Client: The target is 2-amino-4-hydroxy-6-hydroxymethyldihydropteridine pyrophosphokinase from a Saprospiraceae bacterium, possibly only one domain of it.
Target sequence: MAIRKLFIGIGSNLGDRLHYLTSAKSQIELKFNAVPMCSSIYESEPWGFKEQEPFLNQVISVETELNPLKIWDLLFDIEKNLGRLRVLKFGPRTIDLDIILLGTMYFKNHSLTIPHPQMQRRRFVLEPLAELDCEIIHPLFSTSIKQLLIDCEDAGQITKYHHYEKQS
Starting binder, a nanobody: DVQLQASGGGSVQAGGSLRLSCVASQNISSFPMMGWYRQVPGSQRERVALILDGIAYYAGSVEGRFTISRDNAKNSIYLQMNNLKPEDSAVYYCRALEYDFYWGQGTQVTVSS

Backbone model:
């Protein structure tokens, strides 16, 4: 089995957002039996809903021999264990785990597409991904993550989230 | 930010026991995960044991012989290693998740046959 670098997008904008990101990372280390590498956490500006908190987003990577469908099953189980709530499409979420990239693989069936089909339009994916490895070549666009970020038309503001401001 | 200090390594004959300690520089009561990894030269670090949300998980090769425990009052975790085998020889590293992941310095365990 070939070992590939898996990039996972983690997002939350409902409840204790940092807790959900942290819990997801621990579950990924446990279930993939792998030491993750993590980007900074990024926060997007609130949009539309007055009571909605901004998203916290992070990209992490692990090395894995798992096939795409097994990875998808594990991420689904983690979301379920963390009490994922999905009220509306594009609405608030306790936790979202997305497969961004799996090595240089292209995979598609009716439920799962790798690379993530919207990653090139999402600054909250491209910024943290570029932090981990901006030289990755997207297998379909044949361009680097760095160039995808430069070309990204997402005008939304994101900033690095600084959780160190809490007293320990 | 979080500093982890591992200790308790040493040399022991096969069948013997050792107890590793890892002390954190700050309160660990809110840490969702702590544990132990080990590494032999030329290999990746491999998981030995983790405590995640109060539940212990072990690598199959050490299950039944090693016990991980956590003492929040002392900001510490421990690894009790019984019935040691030469294959357990490695540098052992403490690992923690606060908001970020941290590694401790290694402590050498050497088991002679």
């Amino acid at each position: 089995m070939a070992i590939r670098k898996l990039f996972i997008g983690i997002g939350s904008n409902l409840g204790d957002r940092l807790h959900y990101l942290t819990s997801a990372k621990s579950q990924i280390e446990l279930k993939f039996n792998a030491v993750p590498m993590c980007s900074s956490i990024y926060e997007s500006e609130p949009w539309g809903f007055k009571e909605q908190e901004p998203f916290l987003n992070q990209v992490i990577s692990v090395e894995t021999e798992l096939n795409p469908l097994k990875i998808w099953d594990l991420l689904f189980d983690i979301e379920k264990n963390l009490g994922r709530l999905r009220v509306l499409k594009f609405g608030p979420r306790t936790i979202d785990l997305d497969i961004i990239l799996l090595g240089t693989m292209y995979f598609k069936n009716h439920s799962l597409t790798i690379p993530h089909p919207q990653m090139q339009r999402r600054r909250f994916v491209l910024e943290p991904l570029a932090e981990l490895d901006c030289e990755i070549i997207h297998p379909l666009f044949s361009t680097s993550i760095k160039q995808l970020l430069i070309d990204c038309e997402d005008a939304g503001q994101i900033t690095k989230y600084h959780h160190y401001e809490k007293q320990s | 930010d979080v500093q982890l200090q591992a200790s308790g390594g040493g040399s022991v004959q096969a069948g013997g026991s050792l107890r590793l300690s890892c002390v954190a520089s700050q309160n660990i009561s809110s840490f969702p995960m702590m544990g132990w990894y080990r590494q032999v030269p030329g290999s990746q670090r491999e998981r030995v044991a983790l405590i995640l949300d109060g539940i212990a998980y072990y690598a199959g090769s050490v299950e039944g012989r090693f016990t991980i425990s956590r003492d929040n009052a002392k900001n510490s975790i421990y690894l009790q290693m019984n019935n040691l085998k030469p294959e357990d020889s490695a540098v052992y590293y403490c690992r923690a998740l606060e908001y970020d992941f941290y590694w401790g310095q290694g402590t050498q365990v050497t088991v002679s046959s």
What is this protein, and where does the nanobody sit on it?

Consultant: It is an enzyme of folate biosynthesis. The modelled site combines a helical stretch (Leu18, Thr22, Lys25, Ser26, Glu29, Leu30) with loop residues (Asn33, Val35, Pro36, Cys38, His163), so it offers greasy patches, small polar groups and charges of both signs. Nothing here is measured: structures and binding effects alike are computational predictions. Numbering is sequential along each chain.

Client: Trial 1 is Leu52Phe, in the binder's CDR2. Leu52 packs against the target's Ser26 and Leu30. Is the effect on affinity positive, negative, or null?

Consultant: Negative, by a wide margin in the predictions, so the starting design remains the current lead. The model settles on no trustworthy pose for Phe52. The larger aromatic ring may simply be too big for this spot.

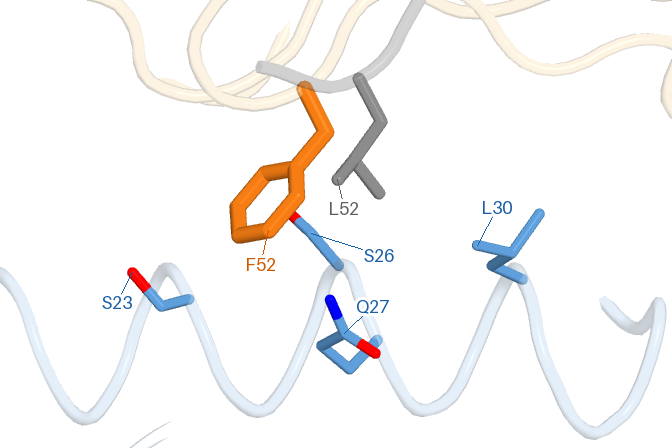
Leu52Phe near target residues Ser26 and Leu30, with the old side chain gray, the new one orange and the target's residues blue. In every panel, a dashed line is a polar contact in that particular model; the discussion ignores those that don't recur across predictions.

Client: Trial 2 is Met33Asp, in CDR1. Met33 lies against the target's Ser26 and Glu29. Does the mutation strengthen the binding?

Consultant: No, predicted binding gets much weaker, and the lead is unchanged. The variant has no reliable pose. A likely reason is charge: Asp33 brings a second negative group towards the target's Glu29.

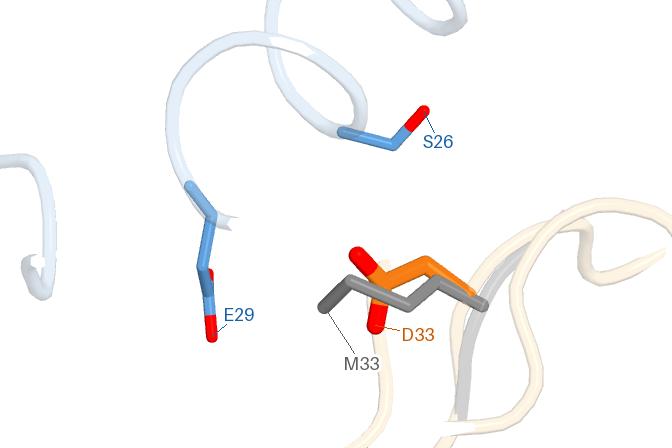
Met33Asp, laid onto the earlier design's pose, beside target residues Ser26 and Glu29.

Client: Trial 3 is Pro32Thr, also in CDR1, where Pro32 packs on the target's Thr22. In which direction does it shift affinity?

Consultant: Upward; affinity is predicted to rise, and this variant becomes the current lead. Thr32 keeps the packing on Thr22, while the binder's Tyr102 gains a hydrogen bond to the target's Tyr164. That extra bond may contribute, though the contacts don't show how a change at position 32 brings it about.

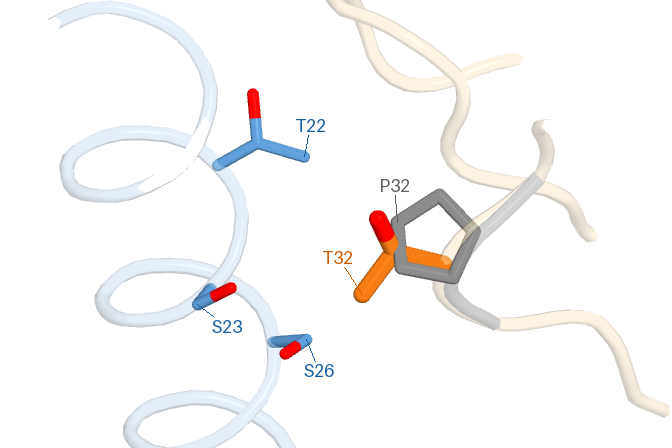
Pro32Thr beside target residues Thr22 and Ser26.

Client: Trial 4 is Asp100Glu, in CDR3. Asp100 hydrogen-bonds to the target's His163. Does the variant outperform the current lead?

Consultant: No, it is predicted to underperform, and the lead stays. Glu100 packs on His163 but no longer hydrogen-bonds to it, and the bond between the binder's Tyr102 and the target's Tyr164 disappears too. The charge is the same, so the extra length of Glu is the probable problem.

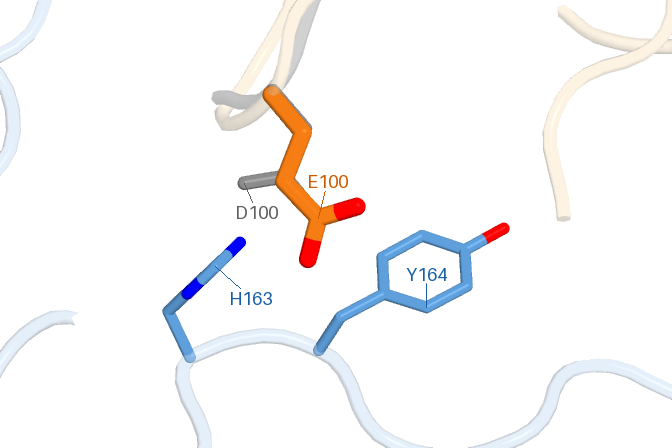
Asp100Glu facing target residues His163 and Tyr164.

Client: Trial 5 is Asp100Phe, at that same position and its hydrogen bond to His163. Would this be a step backward?

Consultant: Yes, predicted binding worsens greatly, and the lead holds. No dependable pose emerges. Phe100 has neither the charge nor the hydrogen-bonding ability of Asp, which probably costs the link to His163.

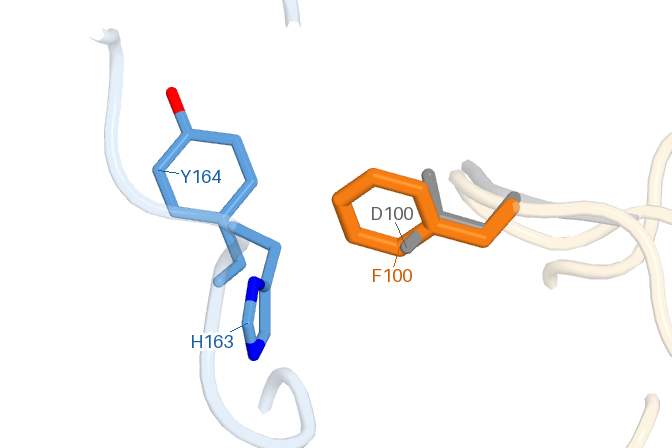
Asp100Phe facing target residues His163 and Tyr164.

Client: Trial 6 is Leu97Glu, in CDR3. Leu97 packs on the target's Thr22 and Ser26. Positive, negative, or null?

Consultant: Negative, and strongly so in the predictions; the lead is kept. The model is unsure how Glu97 would sit. Replacing a greasy side chain with a charged one likely sacrifices the packing.

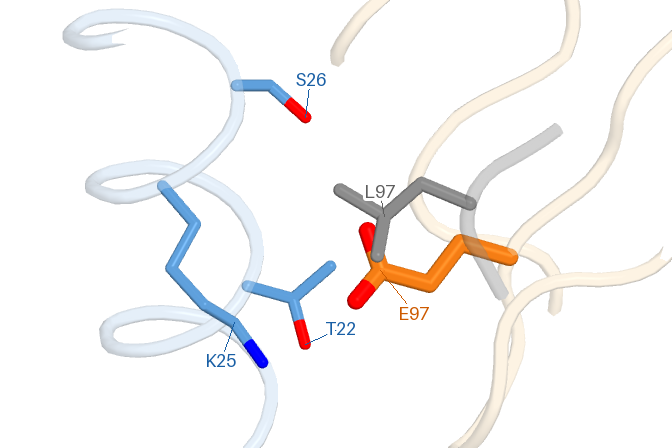
Leu97Glu near target residues Thr22, Lys25 and Ser26.

Client: Trial 7 is Leu50Ser, in CDR2, where Leu50 makes only slight contact with the target's Glu29 and Leu30. Does it strengthen the binding?

Consultant: No, binding is predicted to be far weaker, and the lead does not move. No credible pose is found. Ser50 is smaller and more polar, so lost greasy bulk may matter, but such light contacts don't explain so large a drop.

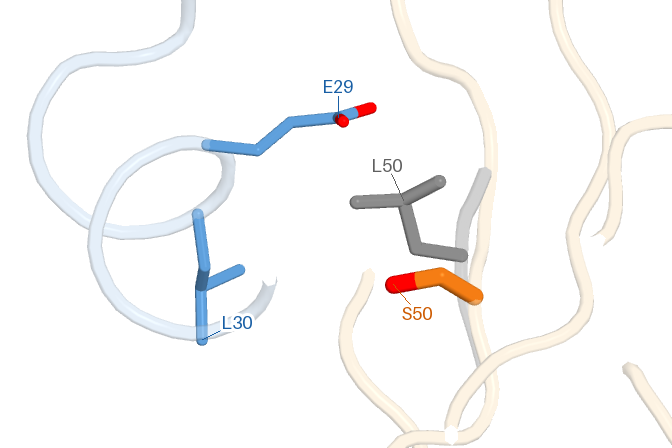
Leu50Ser near target residues Glu29 and Leu30.

Client: Trial 8 joins two mutations, Leu52Thr + Glu98Asp. Leu52 packs on the target's Ser26 and Leu30; Glu98, in CDR3, lightly touches Thr22 and Tyr164. Which way does affinity go?

Consultant: Upward, according to the predictions, and the pair becomes the current lead. Thr52 hydrogen-bonds to the target's Ser26, a reasonable match of two small polar side chains. Asp98 shows no steady contact, while the binder's Arg47 gains a hydrogen bond to the backbone of Glu29. The mutations are tested only together, so neither can claim the gain.

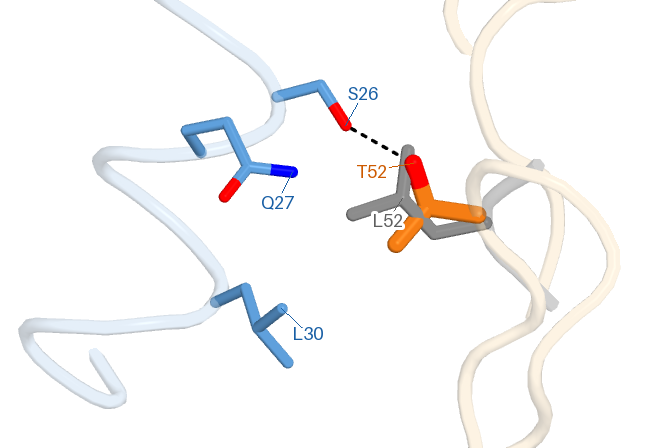
Leu52Thr, one of the two mutations in this trial, near target residues Ser26 and Leu30.

Client: Trial 9 is Leu50Val + Tyr57Val, both in CDR2. Leu50 grazes the target's Glu29 and Leu30, and Tyr57 packs on Leu30. Does the variant outperform the lead?

Consultant: No, it is predicted to underperform badly, and the lead stands. Val50 only brushes Leu30, and Val57 has no lasting contact. Elsewhere, Arg47 loses its bond to the Glu29 backbone and its packing on Asn33, and Arg95 no longer packs on Glu29. Two smaller side chains probably fill the space less well, but the trial cannot say which one matters more.

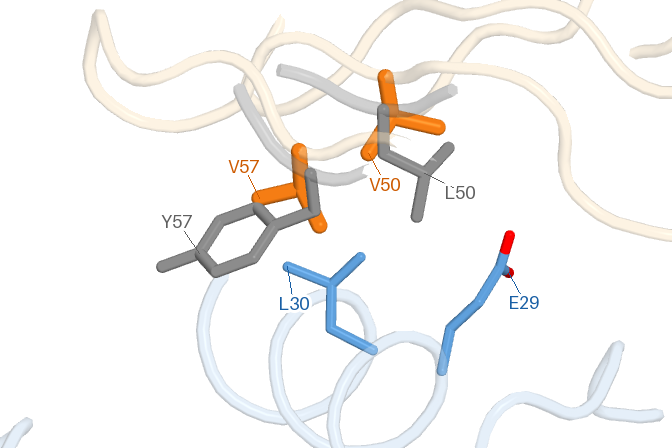
Leu50Val and Tyr57Val near target residues Glu29 and Leu30.

Client: Trial 10 is Leu97Ile. In the current lead, Leu97 packs on the target's Thr22, Lys25 and Ser26. Is this a step backward?

Consultant: Yes, a large one in the predictions; the lead is unchanged. The pose cannot be trusted. Ile is as greasy as Leu but branches differently, so shape seems to count here as well as greasiness.

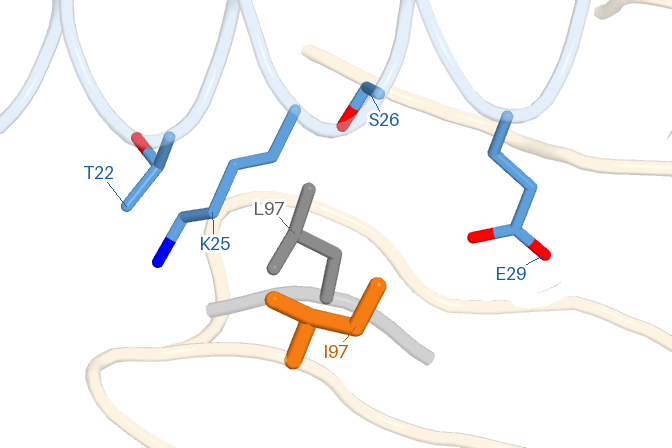
Leu97Ile near target residues Thr22, Lys25, Ser26 and Glu29.

Client: Trial 11 is Tyr102Arg, in CDR3, where Tyr102 touches the target's Tyr164 only lightly. Is the effect positive, negative, or null?

Consultant: Negative, with a large predicted loss, so the lead remains. The model offers no firm pose. Arg102 gives up an aromatic ring and adds a positive charge, but the slight original contact doesn't explain the scale of the loss.

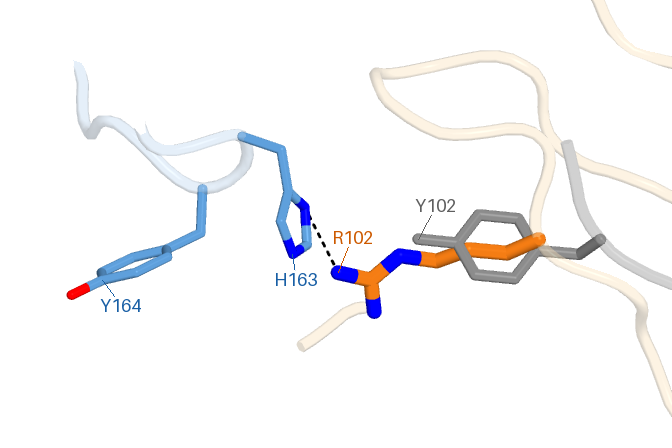
Tyr102Arg near target residues His163 and Tyr164.

Client: Trial 12 is Asp100Trp, again replacing the partner of the target's His163. Does it strengthen the binding?

Consultant: No, predicted binding falls sharply, and the lead is retained. Trp100 finds no convincing pose. Like Phe, it is bulky and lacks the negative charge of Asp.

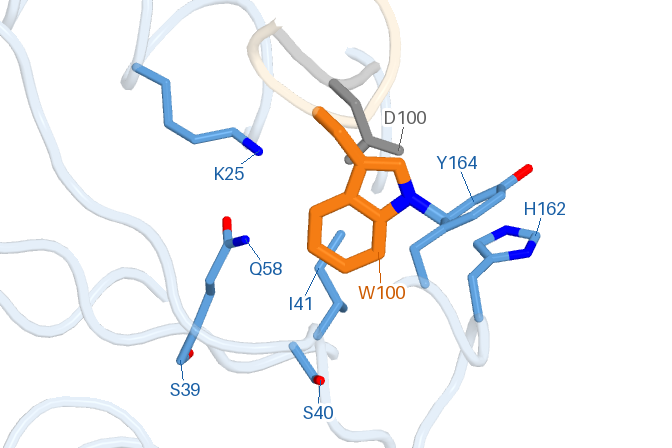
Asp100Trp with surrounding target residues, including Lys25, Gln58 and Tyr164.

Client: Trial 13 is Tyr99Trp, in CDR3. Tyr99 packs on the target's Leu18 and His163, and its backbone hydrogen-bonds to Lys25. In which direction does affinity shift?

Consultant: Downward, and far, in the predictions; the lead stays put. Yet Trp99 keeps all those contacts, and the binder's Thr32 even gains a hydrogen bond to the target's Thr22. The contacts don't explain the loss. Trp's greater size is one possible cause.

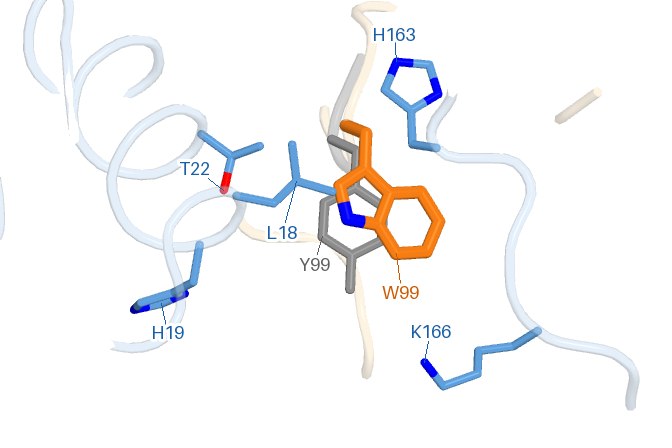
Tyr99Trp near target residues Leu18, Thr22 and His163.

Client: Trial 14 is Asp100Gly, which removes the side chain that bonds to His163. Does it outperform the lead?

Consultant: No, it is predicted to do far worse, and the lead is not replaced. No solid pose appears. With no side chain, Gly100 cannot reproduce Asp100's bond to His163, which likely hurts.

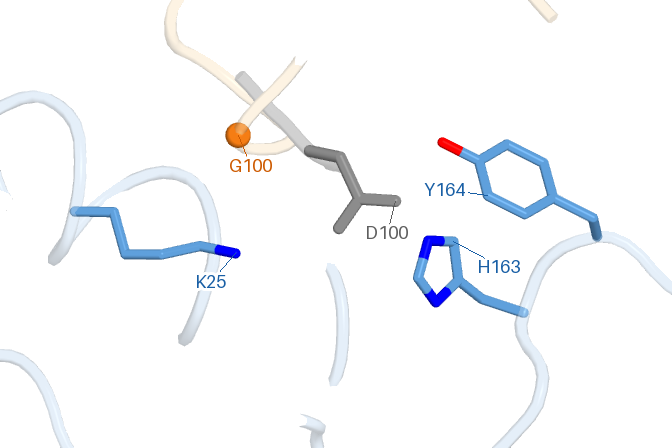
Asp100Gly, laid onto the earlier design's pose, near target residues Lys25, His163 and Tyr164.

Client: Trial 15 is Asp100Lys, at the same contact with His163. Would it be a step backward?

Consultant: Yes, predicted binding worsens severely, and the lead survives. The pose is again unreliable. Lys100 reverses the charge at this position, a plausible reason for the failure.

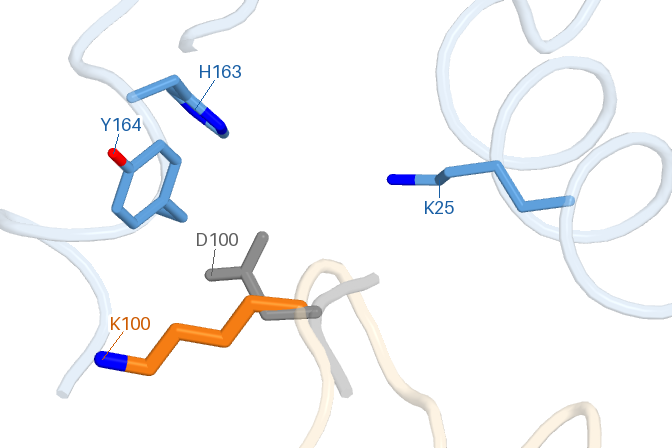
Asp100Lys near target residues Lys25, His163 and Tyr164.

Client: Trial 16 is Arg95His, in CDR3. Arg95 packs on the target's Glu29 and forms a salt bridge with it. Positive, negative, or null?

Consultant: Positive, in the predictions, and this becomes the current lead. His95 hydrogen-bonds to Glu29 and packs on both Glu29 and Val35. Nearby, Met33 now reaches Leu30, Leu50 packs on Glu29 and Phe101 packs on Val35. In exchange, Arg47 no longer packs on Leu30, and Thr52 loses its bond to Ser26. The smaller, aromatic His may suit this mixed polar and greasy spot better.

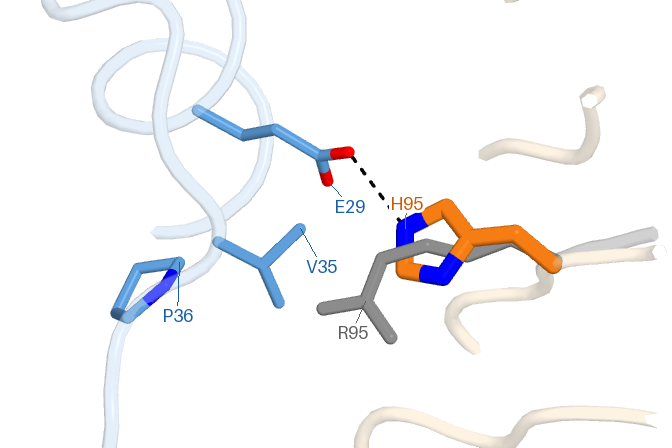
Arg95His near target residues Glu29, Val35 and Pro36.

Client: Trial 17 is Tyr99Ala + Phe101Glu, both in CDR3. Tyr99 packs on the target's Leu18, His163 and Tyr164, with its backbone bonded to Lys25; Phe101 packs on Lys25, Val35, Pro36 and Cys38. Does the pair strengthen the binding?

Consultant: No, binding is predicted to be much weaker, and the lead is unchanged. Ala99 packs only on His163, though its backbone bonds to Lys25 and Gln58. Glu101 packs on Val35 and bonds to the backbone of Cys38. Thr32 gains bonds to Ser26 and the Thr22 backbone, and Arg47 packs on Leu30, but His95 loses Val35 and Leu97 loses Thr22 and Ser26. Losing two large aromatic side chains probably outweighs the new bonds; the share of each is unknown.

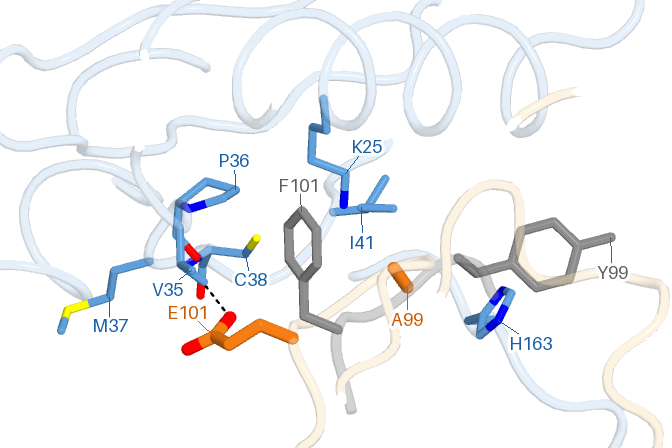
Tyr99Ala and Phe101Glu near target residues Lys25, Val35, Pro36, Cys38 and His163.

Client: Which design comes out on top, then?

Consultant: The variant from trial 16, carrying Pro32Thr, Leu52Thr, Arg95His and Glu98Asp. It is predicted to bind far better than the starting design, and its modelled interface is confident.
Final binder sequence: DVQLQASGGGSVQAGGSLRLSCVASQNISSFTMMGWYRQVPGSQRERVALITDGIAYYAGSVEGRFTISRDNAKNSIYLQMNNLKPEDSAVYYCHALDYDFYWGQGTQVTVSS

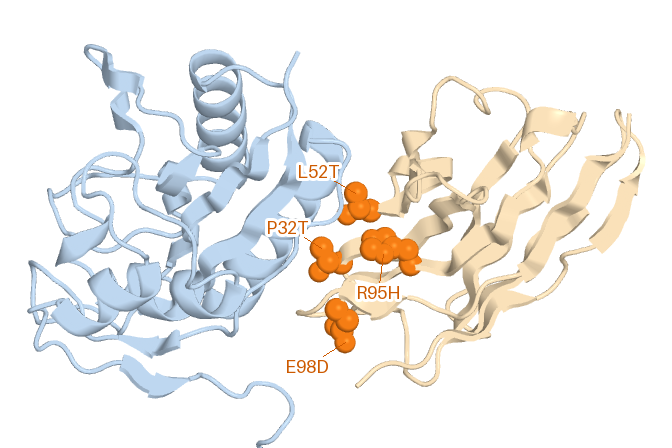
The whole final complex, with the target pale blue, the binder pale orange and the side chains that differ from the start shown as orange spheres.

Client: What does this target want from a binder?

Consultant: The predictions favor Asp at 100, bonded to the target's His163: Glu, Phe, Trp, Gly and Lys all do worse there, so both the charge and the short length seem to matter. They favor Leu at 97, against Thr22, Lys25 and Ser26; avoid Glu, and even Ile. Facing Glu29, His at 95 is preferred to Arg, and Met at 33 to the negatively charged Asp.

Keep Tyr at 99, since Trp fares far worse, and keep Tyr at 102 rather than Arg. Large aromatic side chains at 99 and 101 look valuable together against the loops and Lys25, though Phe101 is never tested alone. In CDR2, keep Leu50, as Ser does badly; Tyr57 probably helps by covering Leu30, but it is changed only alongside Leu50. Avoid Phe at 52. Thr is favored at 32, and also appears at 52 in a successful pair with Asp98, whose separate contributions remain open.